A phenylalanine on a helix stands at the centre of this site on UPF0235 protein C10C_0451 from Chlamydia, with strands and a loop nearby. The binder is a 120-residue nanobody. Every structure here is a model, and whether a swap strengthens or weakens binding is computed, never measured.

Target sequence: MDNSWVLQVKVTPKARENKIMGFDGEILKVRVTEAPEKGRANDAVISLLAKTLSLPRRDVTLISGESSRNKKFLLPNKVQDIIFSWIKNA

Starting nanobody: QVQLVESGGGLVQPGGSLRLSCAASGFTISSAASSWVRQAPGEGFEWVSSIFRDGSVDDGDSAKGRFTTSRDDAKNTLYLQMSNLQPEDTGVYYCATLRVDSGGYLRLSWGQGTQVTVSS

Structure prediction before any mutation:
């Protein structure tokens, strides 16, 4: 079976910085500077996740919430432990 | 159904030792990242240690030199071996896991906790 998994994200657009803020429960909080319109915030979140996880952008797939601040991304199994390490100080 | 059950707490004198257990059911403990977390009366939660899927351990300041975290995959159980316990180690000790469920989503689970009391 494919080893992909789903990350739930809450996005704050028009923030002062692009930053991964940490987890609130099972939901990753993320800030981006881009406005939410025309997919700009979506592209910013994809780029931020890809950069932080050392993934090509094509491996970060928006599967839900294109026009919502509550989004779901499909990610490869290989980054799962990196994500787990972000939880210990939430 | 996922369940985490802590045990092994109790009353010990300063300098004493305890081994805490966290028995997991409904998922394979080695497929999850797990943590020990404690809470003293009237205080917030303090992270004690984490063990990752590959077995690597990251210790908090309270654990370094005194506590050892381990996992027995055959028994599906997480352990915290505590030594040289002091009154400030008093509190409720929880295990928590972050895992991917059958639908592919991250899930956080906590046990009910086990009381550790260090007092003369």
């Amino acid at each position: 079976m494919d080893n992909s998994w789903v990350l739930q994200v809450k996005v704050t657009p028009k923030a002062r910085e692009n930053k991964i803020m940490g987890f609130d429960g099972e939901i990753l909080k993320v800030r981006v500077t881009e406005a939410p319109e025309k997919g700009r915030a979506n592209d910013a979140v994809i780029s931020l996740l890809a950069k932080t996880l050392s993934l090509p952008r094509r491996d970060v797939t928006l599967i839900s919430g294109e026009s919502s601040r509550n989004k779901k991304f499909l990610l490869p199994n290989k980054v799962q432990d990196i994500i787990f390490s972000w939880i210990k100080n939430a | 159904q996922v369940q985490l059950v802590e045990s092994g707490g109790g009353l010990v004198q300063p300098g004493g030792s305890l081994r805490l257990s966290c028995a997991a059911s409904g998922f394979t403990i080695s497929s999850a990242a797990s943590s020990w977390v404690r809470q003293a009366p009237g205080e917030g939660f303090e992270w004690v240690s984490s063990i990752f899927r590959d077995g690597s351990v990251d210790d908090g300041d309270s654990a370094k030199g005194r506590f050892t975290t381990s996992r027995d995959d055959a028994k599906n159980t997480l352990y915290l071996q505590m030594s040289n316990l002091q009154p400030e180690d008093t509190g409720v000790y929880y295990c928590a896991t972050l895992r991917v469920d059958s639908g592919g989503y991250l899930r956080l689970s906590w046990g009910q906790g086990t009381q550790v009391t260090v007092s003369s």

Numbering runs sequentially along each chain, without an antibody scheme. That phenylalanine is the target's Phe84, initially surrounded by the binder's Ala33, Phe52 and Leu98, one from each binding loop (CDR1, CDR2 and CDR3). CDR3 also runs alongside the target strand bearing Trp5 and Val6.

Each mutant carries two swaps, always in the binder, and is compared with the reference, the best design so far. A mutant that outperforms the reference replaces it; otherwise both swaps are dropped.

## Mutant 1: along the strand

What do Gly104→Thr and Leu106→Tyr do in CDR3?

Prediction: They are expected to hurt badly. Gly104 makes a backbone hydrogen bond with target Val6, and Leu106 packs against target Trp5 and Phe23. The mutant has no reliable pose, so its contacts are unknown, though tyrosine may be too bulky for leucine's place.

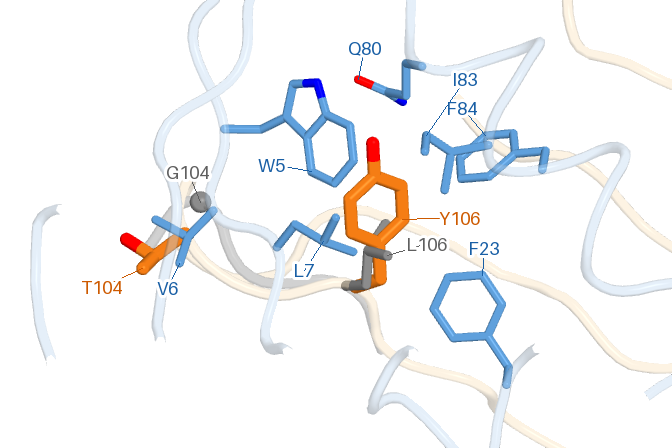
Gly104→Thr and Leu106→Tyr are overlaid on the reference pose near target Trp5, Val6 and Phe23, with old side chains gray, new ones orange and the target blue. Here and below, any dashes link polar atoms that lie close in one sampled model; some don't hold up in repeat predictions, and the text doesn't count them.

## Mutant 2: both sides of CDR3

How do Leu98→Met and Arg107→Tyr fare?

Prediction: The mutant underperforms in silico. Leu98 rests on target Phe84 and Ile87, while Arg107 only grazes target Gln8 and Glu26. Tyrosine removes a positive charge near that glutamate, but without a dependable pose the cause stays open.

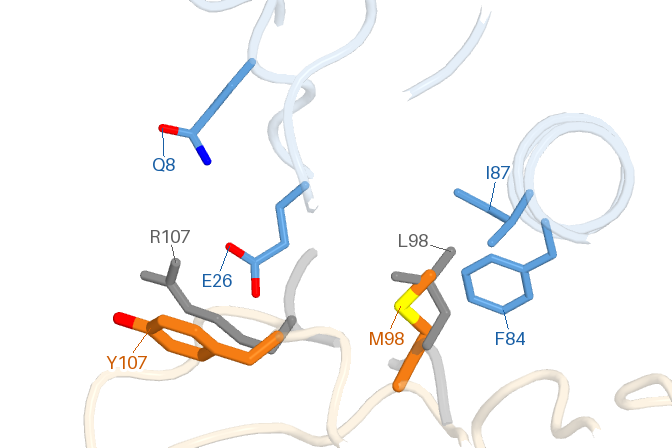
Leu98→Met and Arg107→Tyr are overlaid on the reference pose beside target Glu26, Phe84 and Ile87.

## Mutant 3: CDR2 and CDR3

What follows from Phe52→Trp with Leu108→Met?

Prediction: This pair is expected to hurt. Phe52 lies against target Phe84 and Ser85, and Leu108 packs on target Glu26 and hydrogen-bonds to it through the backbone. The mutant's placement is uncertain; a larger ring may fit the helix poorly.

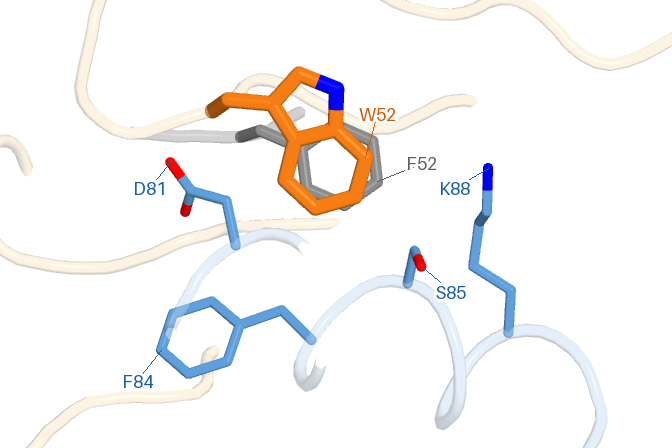
Phe52→Trp is shown with target Asp81, Phe84, Ser85 and Lys88.

## Mutant 4: two phenylalanines

What happens with Leu98→Phe and Gly104→Phe?

Prediction: The mutant outperforms the starting design in silico and becomes the reference. Phe98 keeps leucine's contacts with target Phe84 and Ile87 and also reaches Phe23. Phe104 retains the backbone bond to target Val6, and Arg107 gains a salt bridge with target Glu26. Wider nonpolar packing and the charge pair may both contribute.

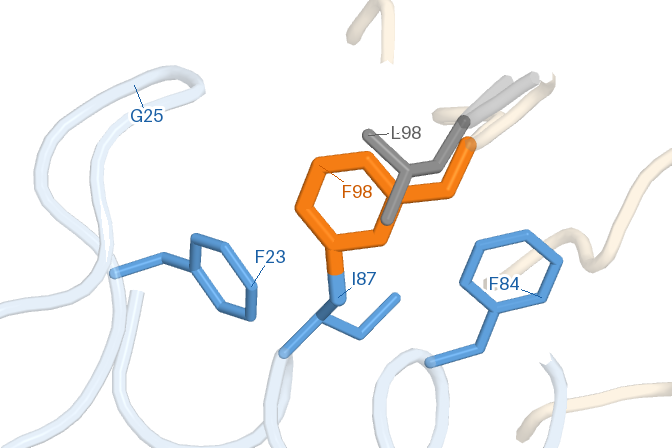
Leu98→Phe is shown with target Phe23, Phe84 and Ile87.

## Mutant 5: CDR1 and CDR3

How does the design respond to Ser34→Gly and Leu108→Phe?

Prediction: These swaps are expected to help, and both carry forward. Ser34 has no steady contact, whereas Gly34 brushes target Ile87. Phe108, like leucine, packs on target Gly25 and Glu26 and keeps the backbone bond to Glu26.

Elsewhere, Ser35 gains packing on target Ile87, and Arg53 and Val100 on target Phe84. That closer fit may outweigh what is lost: Arg53's hydrogen bonds to target Asn77 and Phe52's contact with target Asp81.

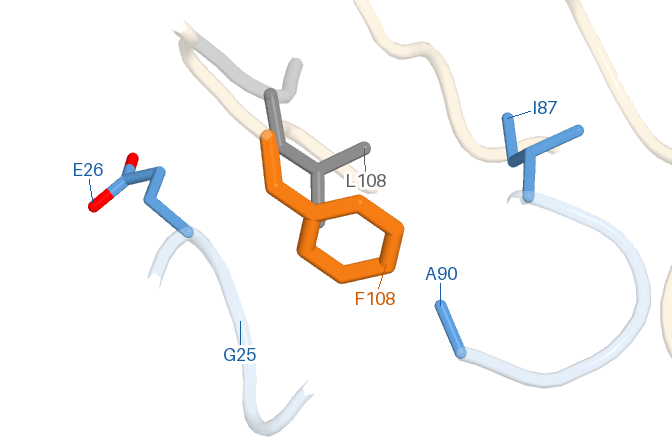
Leu108→Phe is shown with target Gly25, Glu26 and Ile87.

## Mutant 6: larger rings

What about Val100→Trp and Phe104→Tyr in CDR3?

Prediction: In silico, the mutant underperforms by a wide margin. Val100 nestles among target Trp5, Gln80 and Phe84, where tryptophan may lack room. Tyrosine adds a hydroxyl at the position bonded to target Val6. No credible pose emerges to separate these effects.

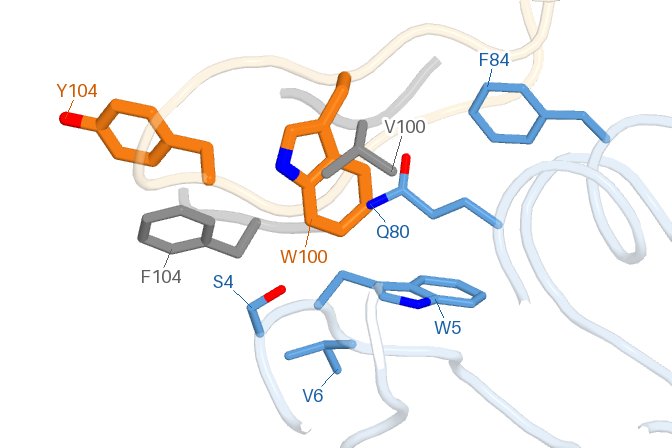
Val100→Trp and Phe104→Tyr are overlaid on the reference pose near target Trp5, Val6, Gln80 and Phe84.

## Mutant 7: two serines

What comes of Arg53→Ser in CDR2 and Ala96→Ser in CDR3?

Prediction: The pair is expected to hurt greatly. Arg53 forms a salt bridge with target Asp81, hydrogen-bonds to Gln80 and packs on Phe84; Ala96 just skims target Ile87. The mutant finds no settled pose, plausibly because serine lacks arginine's reach and charge.

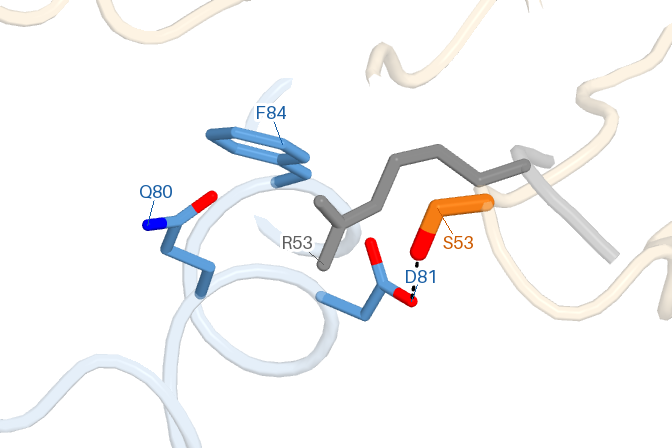
Arg53→Ser is shown with target Gln80, Asp81 and Phe84.

## Mutant 8: two methionines

How do Val100→Met and Leu106→Met compare?

Prediction: They underperform severely in silico. Both original residues pack on target Trp5 and Phe84, and Leu106 also contacts Phe23 and pairs backbones with Val6. The mutant cannot be placed reliably. Methionine is nonpolar too, so shape may matter here.

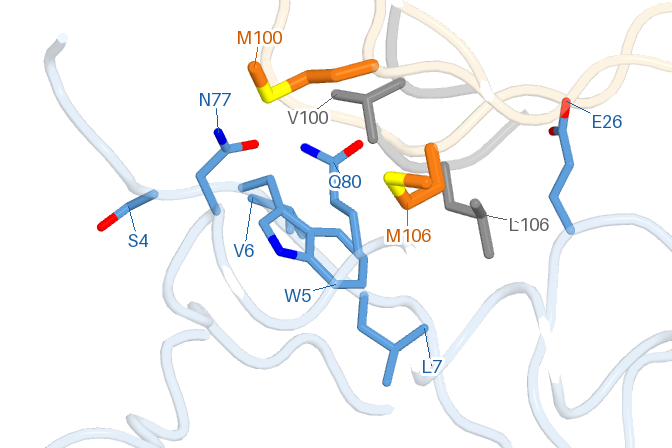
Val100→Met and Leu106→Met are shown with target Trp5, Val6 and Gln80.

## Mutant 9: neighbours in CDR3

What is the effect of Phe104→Val with Tyr105→Lys?

Prediction: Expect these swaps to hurt considerably. Beside Phe104's backbone bond, Tyr105 packs on target Val6, Gln8 and Lys72 and hydrogen-bonds to Lys72. The new pose is unresolved, but lysine would replace that ring with a charge likely to repel the target's own lysine.

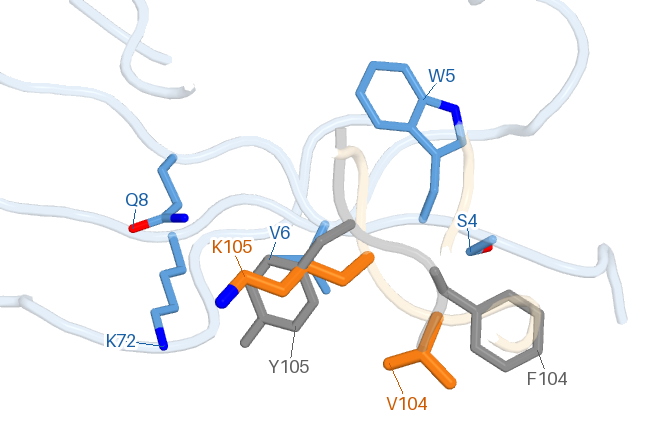
Phe104→Val and Tyr105→Lys are shown with target Val6, Gln8 and Lys72.

## Mutant 10: smaller side chains

Where do Phe98→Gly and Phe104→Leu lead?

Prediction: The mutant outperforms the reference in silico and takes its place. Gly98 gives up the ring's packing on target Phe23, Phe84 and Ile87, merely grazing Gln80 and Phe84. Leu104 keeps the backbone bond to target Val6.

The pose shifts. Ala33 and Phe52 now pack on target Asp81, Ser35 moves from target Ile87 to Phe84, and Arg53 loses its bond to target Gln80 and its packing on Phe84. Phe108 now covers all three of Phe98's former partners, so removing one ring may make room for another.

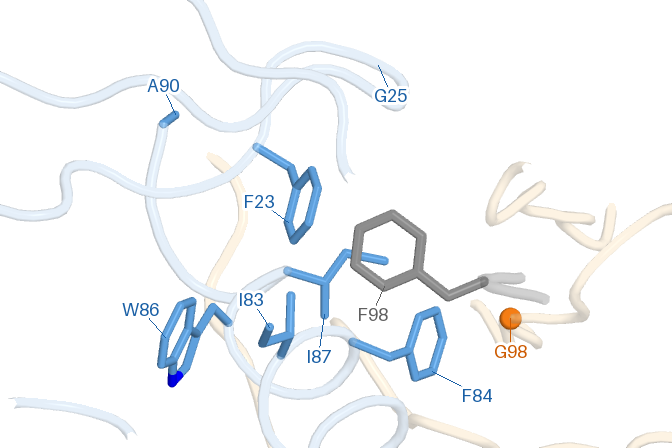
Phe98→Gly is shown with target Phe23, Phe84 and Ile87.

## Mutant 11: facing the helix

What do Gly34→Asn and Ala96→Trp bring?

Prediction: Together they are expected to hurt. Both original residues lightly touch the target helix. Trp96 packs on target Ile87, while Asn34 makes no lasting contact. Gains include a salt bridge from Asp58 to target Lys88, but Ala33, Ser35 and Phe52 lose packing on target Asp81, Phe84 and Ile82, respectively. Added bulk may unseat the helix.

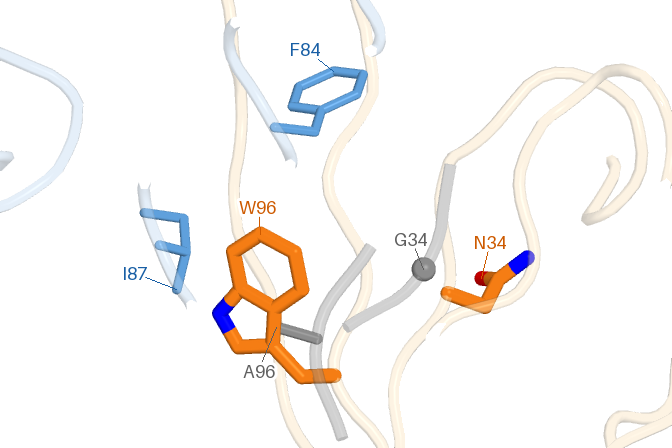
Gly34→Asn and Ala96→Trp are shown with target Phe84 and Ile87.

## Mutant 12: polar rings

How does Ser35→His fare with Leu106→Tyr?

Prediction: The mutant underperforms heavily in silico. Ser35 sits against target Phe84 and Leu106 against target Trp5. Either ring could crowd its partner, though no trustworthy pose is available to show it.

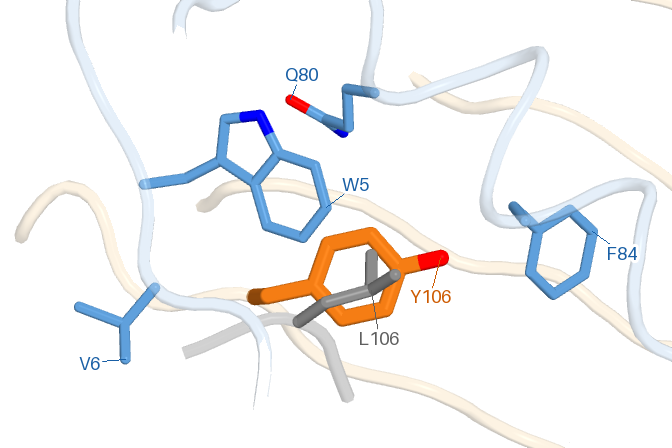
Leu106→Tyr is overlaid on the reference pose near target Trp5, Val6 and Phe84.

## Mutant 13: small polar residues

What results from Ala96→Asp and Tyr105→Ser?

Prediction: Both together are expected to hurt a great deal. The pose is undetermined. Aspartate would put a charge where alanine skims target Phe84 and Ile87, and serine is probably too short to span target Val6, Gln8 and Lys72 as tyrosine does.

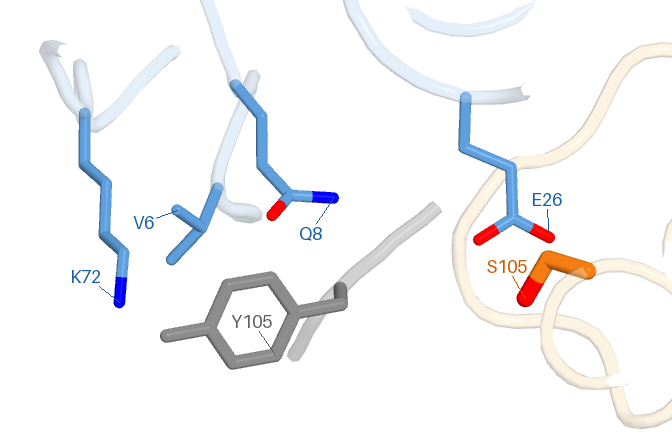
Tyr105→Ser is overlaid on the reference pose near target Val6, Gln8 and Lys72.

## Mutant 14: relocating a charge

What happens when Arg53→Ser accompanies Tyr105→Arg?

Prediction: This mutant underperforms sharply in silico. In the reference, Arg53 hydrogen-bonds to target Asn77 as well as pairing with Asp81. The swaps remove that charge and put one where Tyr105 meets target Lys72. Either could explain the lack of a clear pose.

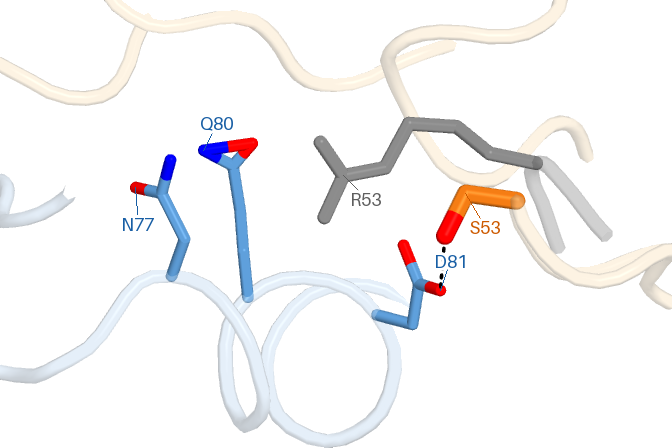
Arg53→Ser is shown with target Asn77, Gln80 and Asp81.

## Mutant 15: an acid and a histidine

How do Arg53→Asp and Val100→His perform?

Prediction: They are expected to hurt markedly. No convincing pose is found. Aspartate would face target Asp81 with a like charge, and histidine would bring a polar ring to valine's place against target Trp5 and Gln80.

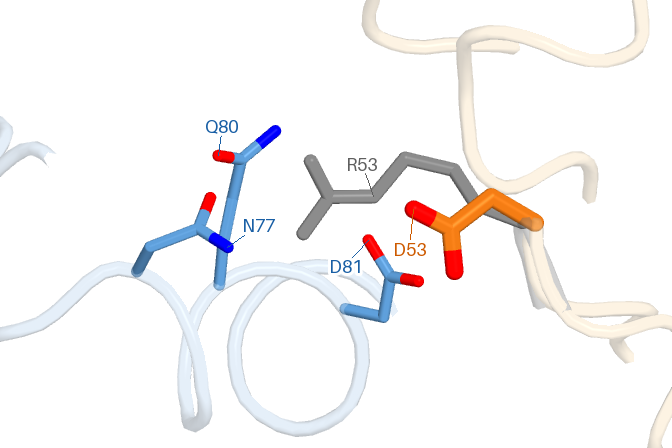
Arg53→Asp is overlaid on the reference pose near target Asn77, Gln80 and Asp81.

## Mutant 16: nitrogen-rich side chains

What follows from Gly98→His and Tyr105→Arg?

Prediction: In silico, the pair underperforms badly. His98 does more than glycine, hydrogen-bonding to target Gln80 and Asp81 and packing on Gln80 and Phe84, although Val100 loses its Gln80 contact. Arg105 gives up tyrosine's packing and hydrogen bond and sits close to the positive target Lys72. That repulsion may outweigh the new bonds.

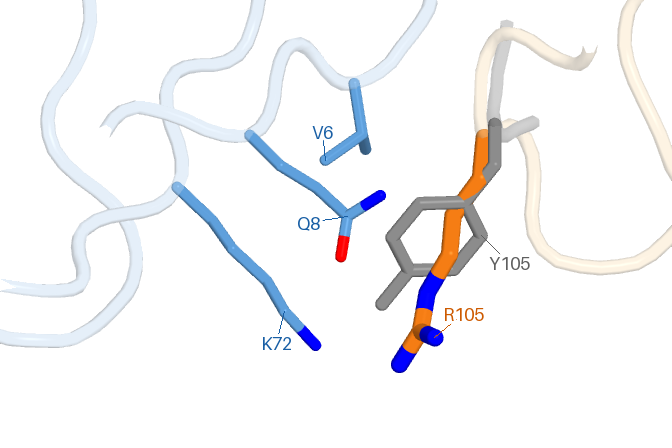
Tyr105→Arg is shown with target Val6, Gln8 and Lys72.

## Mutant 17: redistributing bulk

What about Ala33→Val with Phe108→Gly?

Prediction: These swaps are expected to hurt severely. Ala33 fits against target Asp81 and Phe84, while Phe108 bridges the target's Phe23, Gly25, Glu26, Phe84 and Ile87. The mutant's pose is unclear, but glycine cannot fill that space, and valine may crowd the helix.

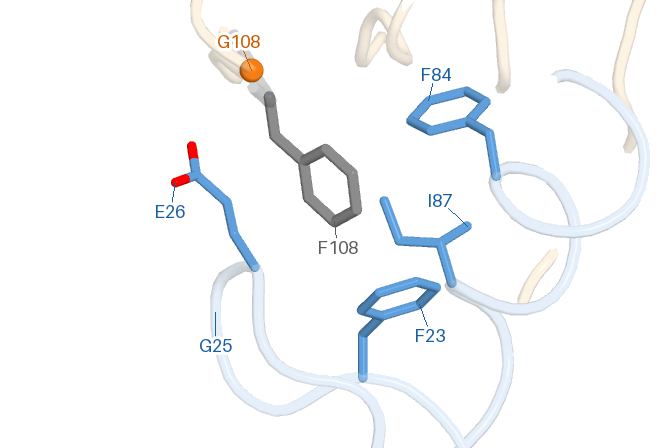
Phe108→Gly is overlaid on the reference pose near target Phe23, Glu26, Phe84 and Ile87.

## Mutant 18: polar replacements

How does the design take Gly34→Arg and Leu104→Asn?

Prediction: It underperforms greatly in silico. Arg34 loses glycine's faint touch on target Phe84, while Asn104 keeps the backbone bond to target Val6. Arg53 loses its bonds to target Asn77 and Val100 its packing on target Gln80, but Ala33 and Leu106 gain backbone bonds to target Asp81 and Val6, respectively. These mixed changes do not fully explain the drop.

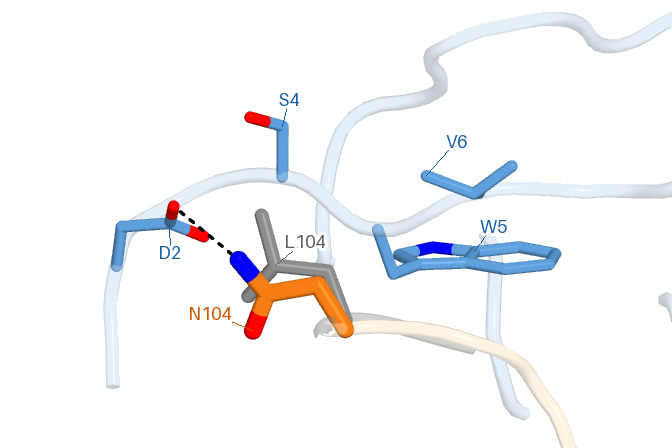
Leu104→Asn is shown with target Ser4, Trp5 and Val6.

## Mutant 19: positions 98 and 108

What do Gly98→Asn and Phe108→Thr do?

Prediction: The pair is expected to hurt substantially, and no firm pose emerges. Asparagine adds a polar group where glycine skirts target Gln80 and Phe84. Threonine is probably too small to replace the ring against target Phe23, Phe84 and Ile87.

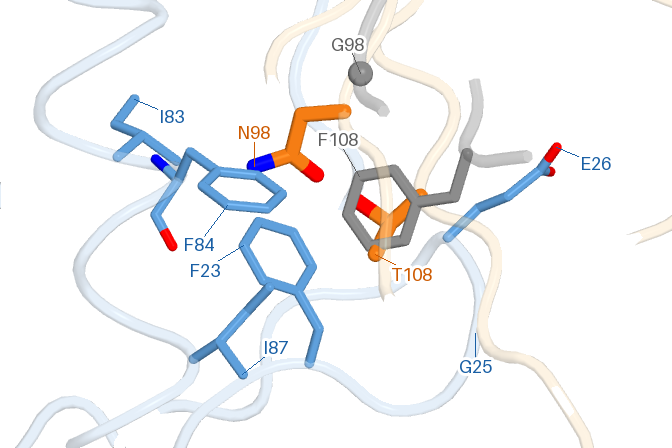
Gly98→Asn and Phe108→Thr are shown with target Phe23, Phe84 and Ile87.

## What the target wants

Mutant 10 is the best design overall. It far outperforms the start in silico, has a confidently modelled interface, and carries Ser34→Gly, Leu98→Gly, Gly104→Leu and Leu108→Phe.

Final nanobody: QVQLVESGGGLVQPGGSLRLSCAASGFTISSAAGSWVRQAPGEGFEWVSSIFRDGSVDDGDSAKGRFTTSRDDAKNTLYLQMSNLQPEDTGVYYCATGRVDSGLYLRFSWGQGTQVTVSS

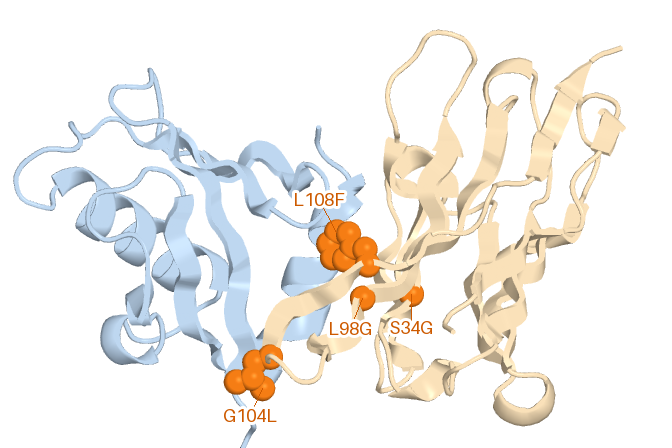
The final complex shows the target in pale blue, the binder in pale orange and the changed side chains as orange spheres.

Because swaps come in pairs, lessons about single positions are inferences. The predictions favor a large nonpolar side chain at binder position 108, spanning target Phe23, Phe84 and Ile87, with small residues at 33, 34, 35 and 96 near the helix. Glycine suits position 98 in this arrangement, although phenylalanine serves in an earlier pose.

Along the target strand, they favor Val100 and Leu106 against target Trp5, and Tyr105 across target Val6, Gln8 and Lys72. Position 104 bonds to target Val6 through its backbone, with leucine or phenylalanine in the improved designs. Two binder arginines match the target's acids: Arg53 with Asp81 and Arg107 with Glu26.

The predictions argue against positive charge beside target Lys72, removing or reversing the charge at binder position 53, shrinking 108, and adding bulk at 100 or 106.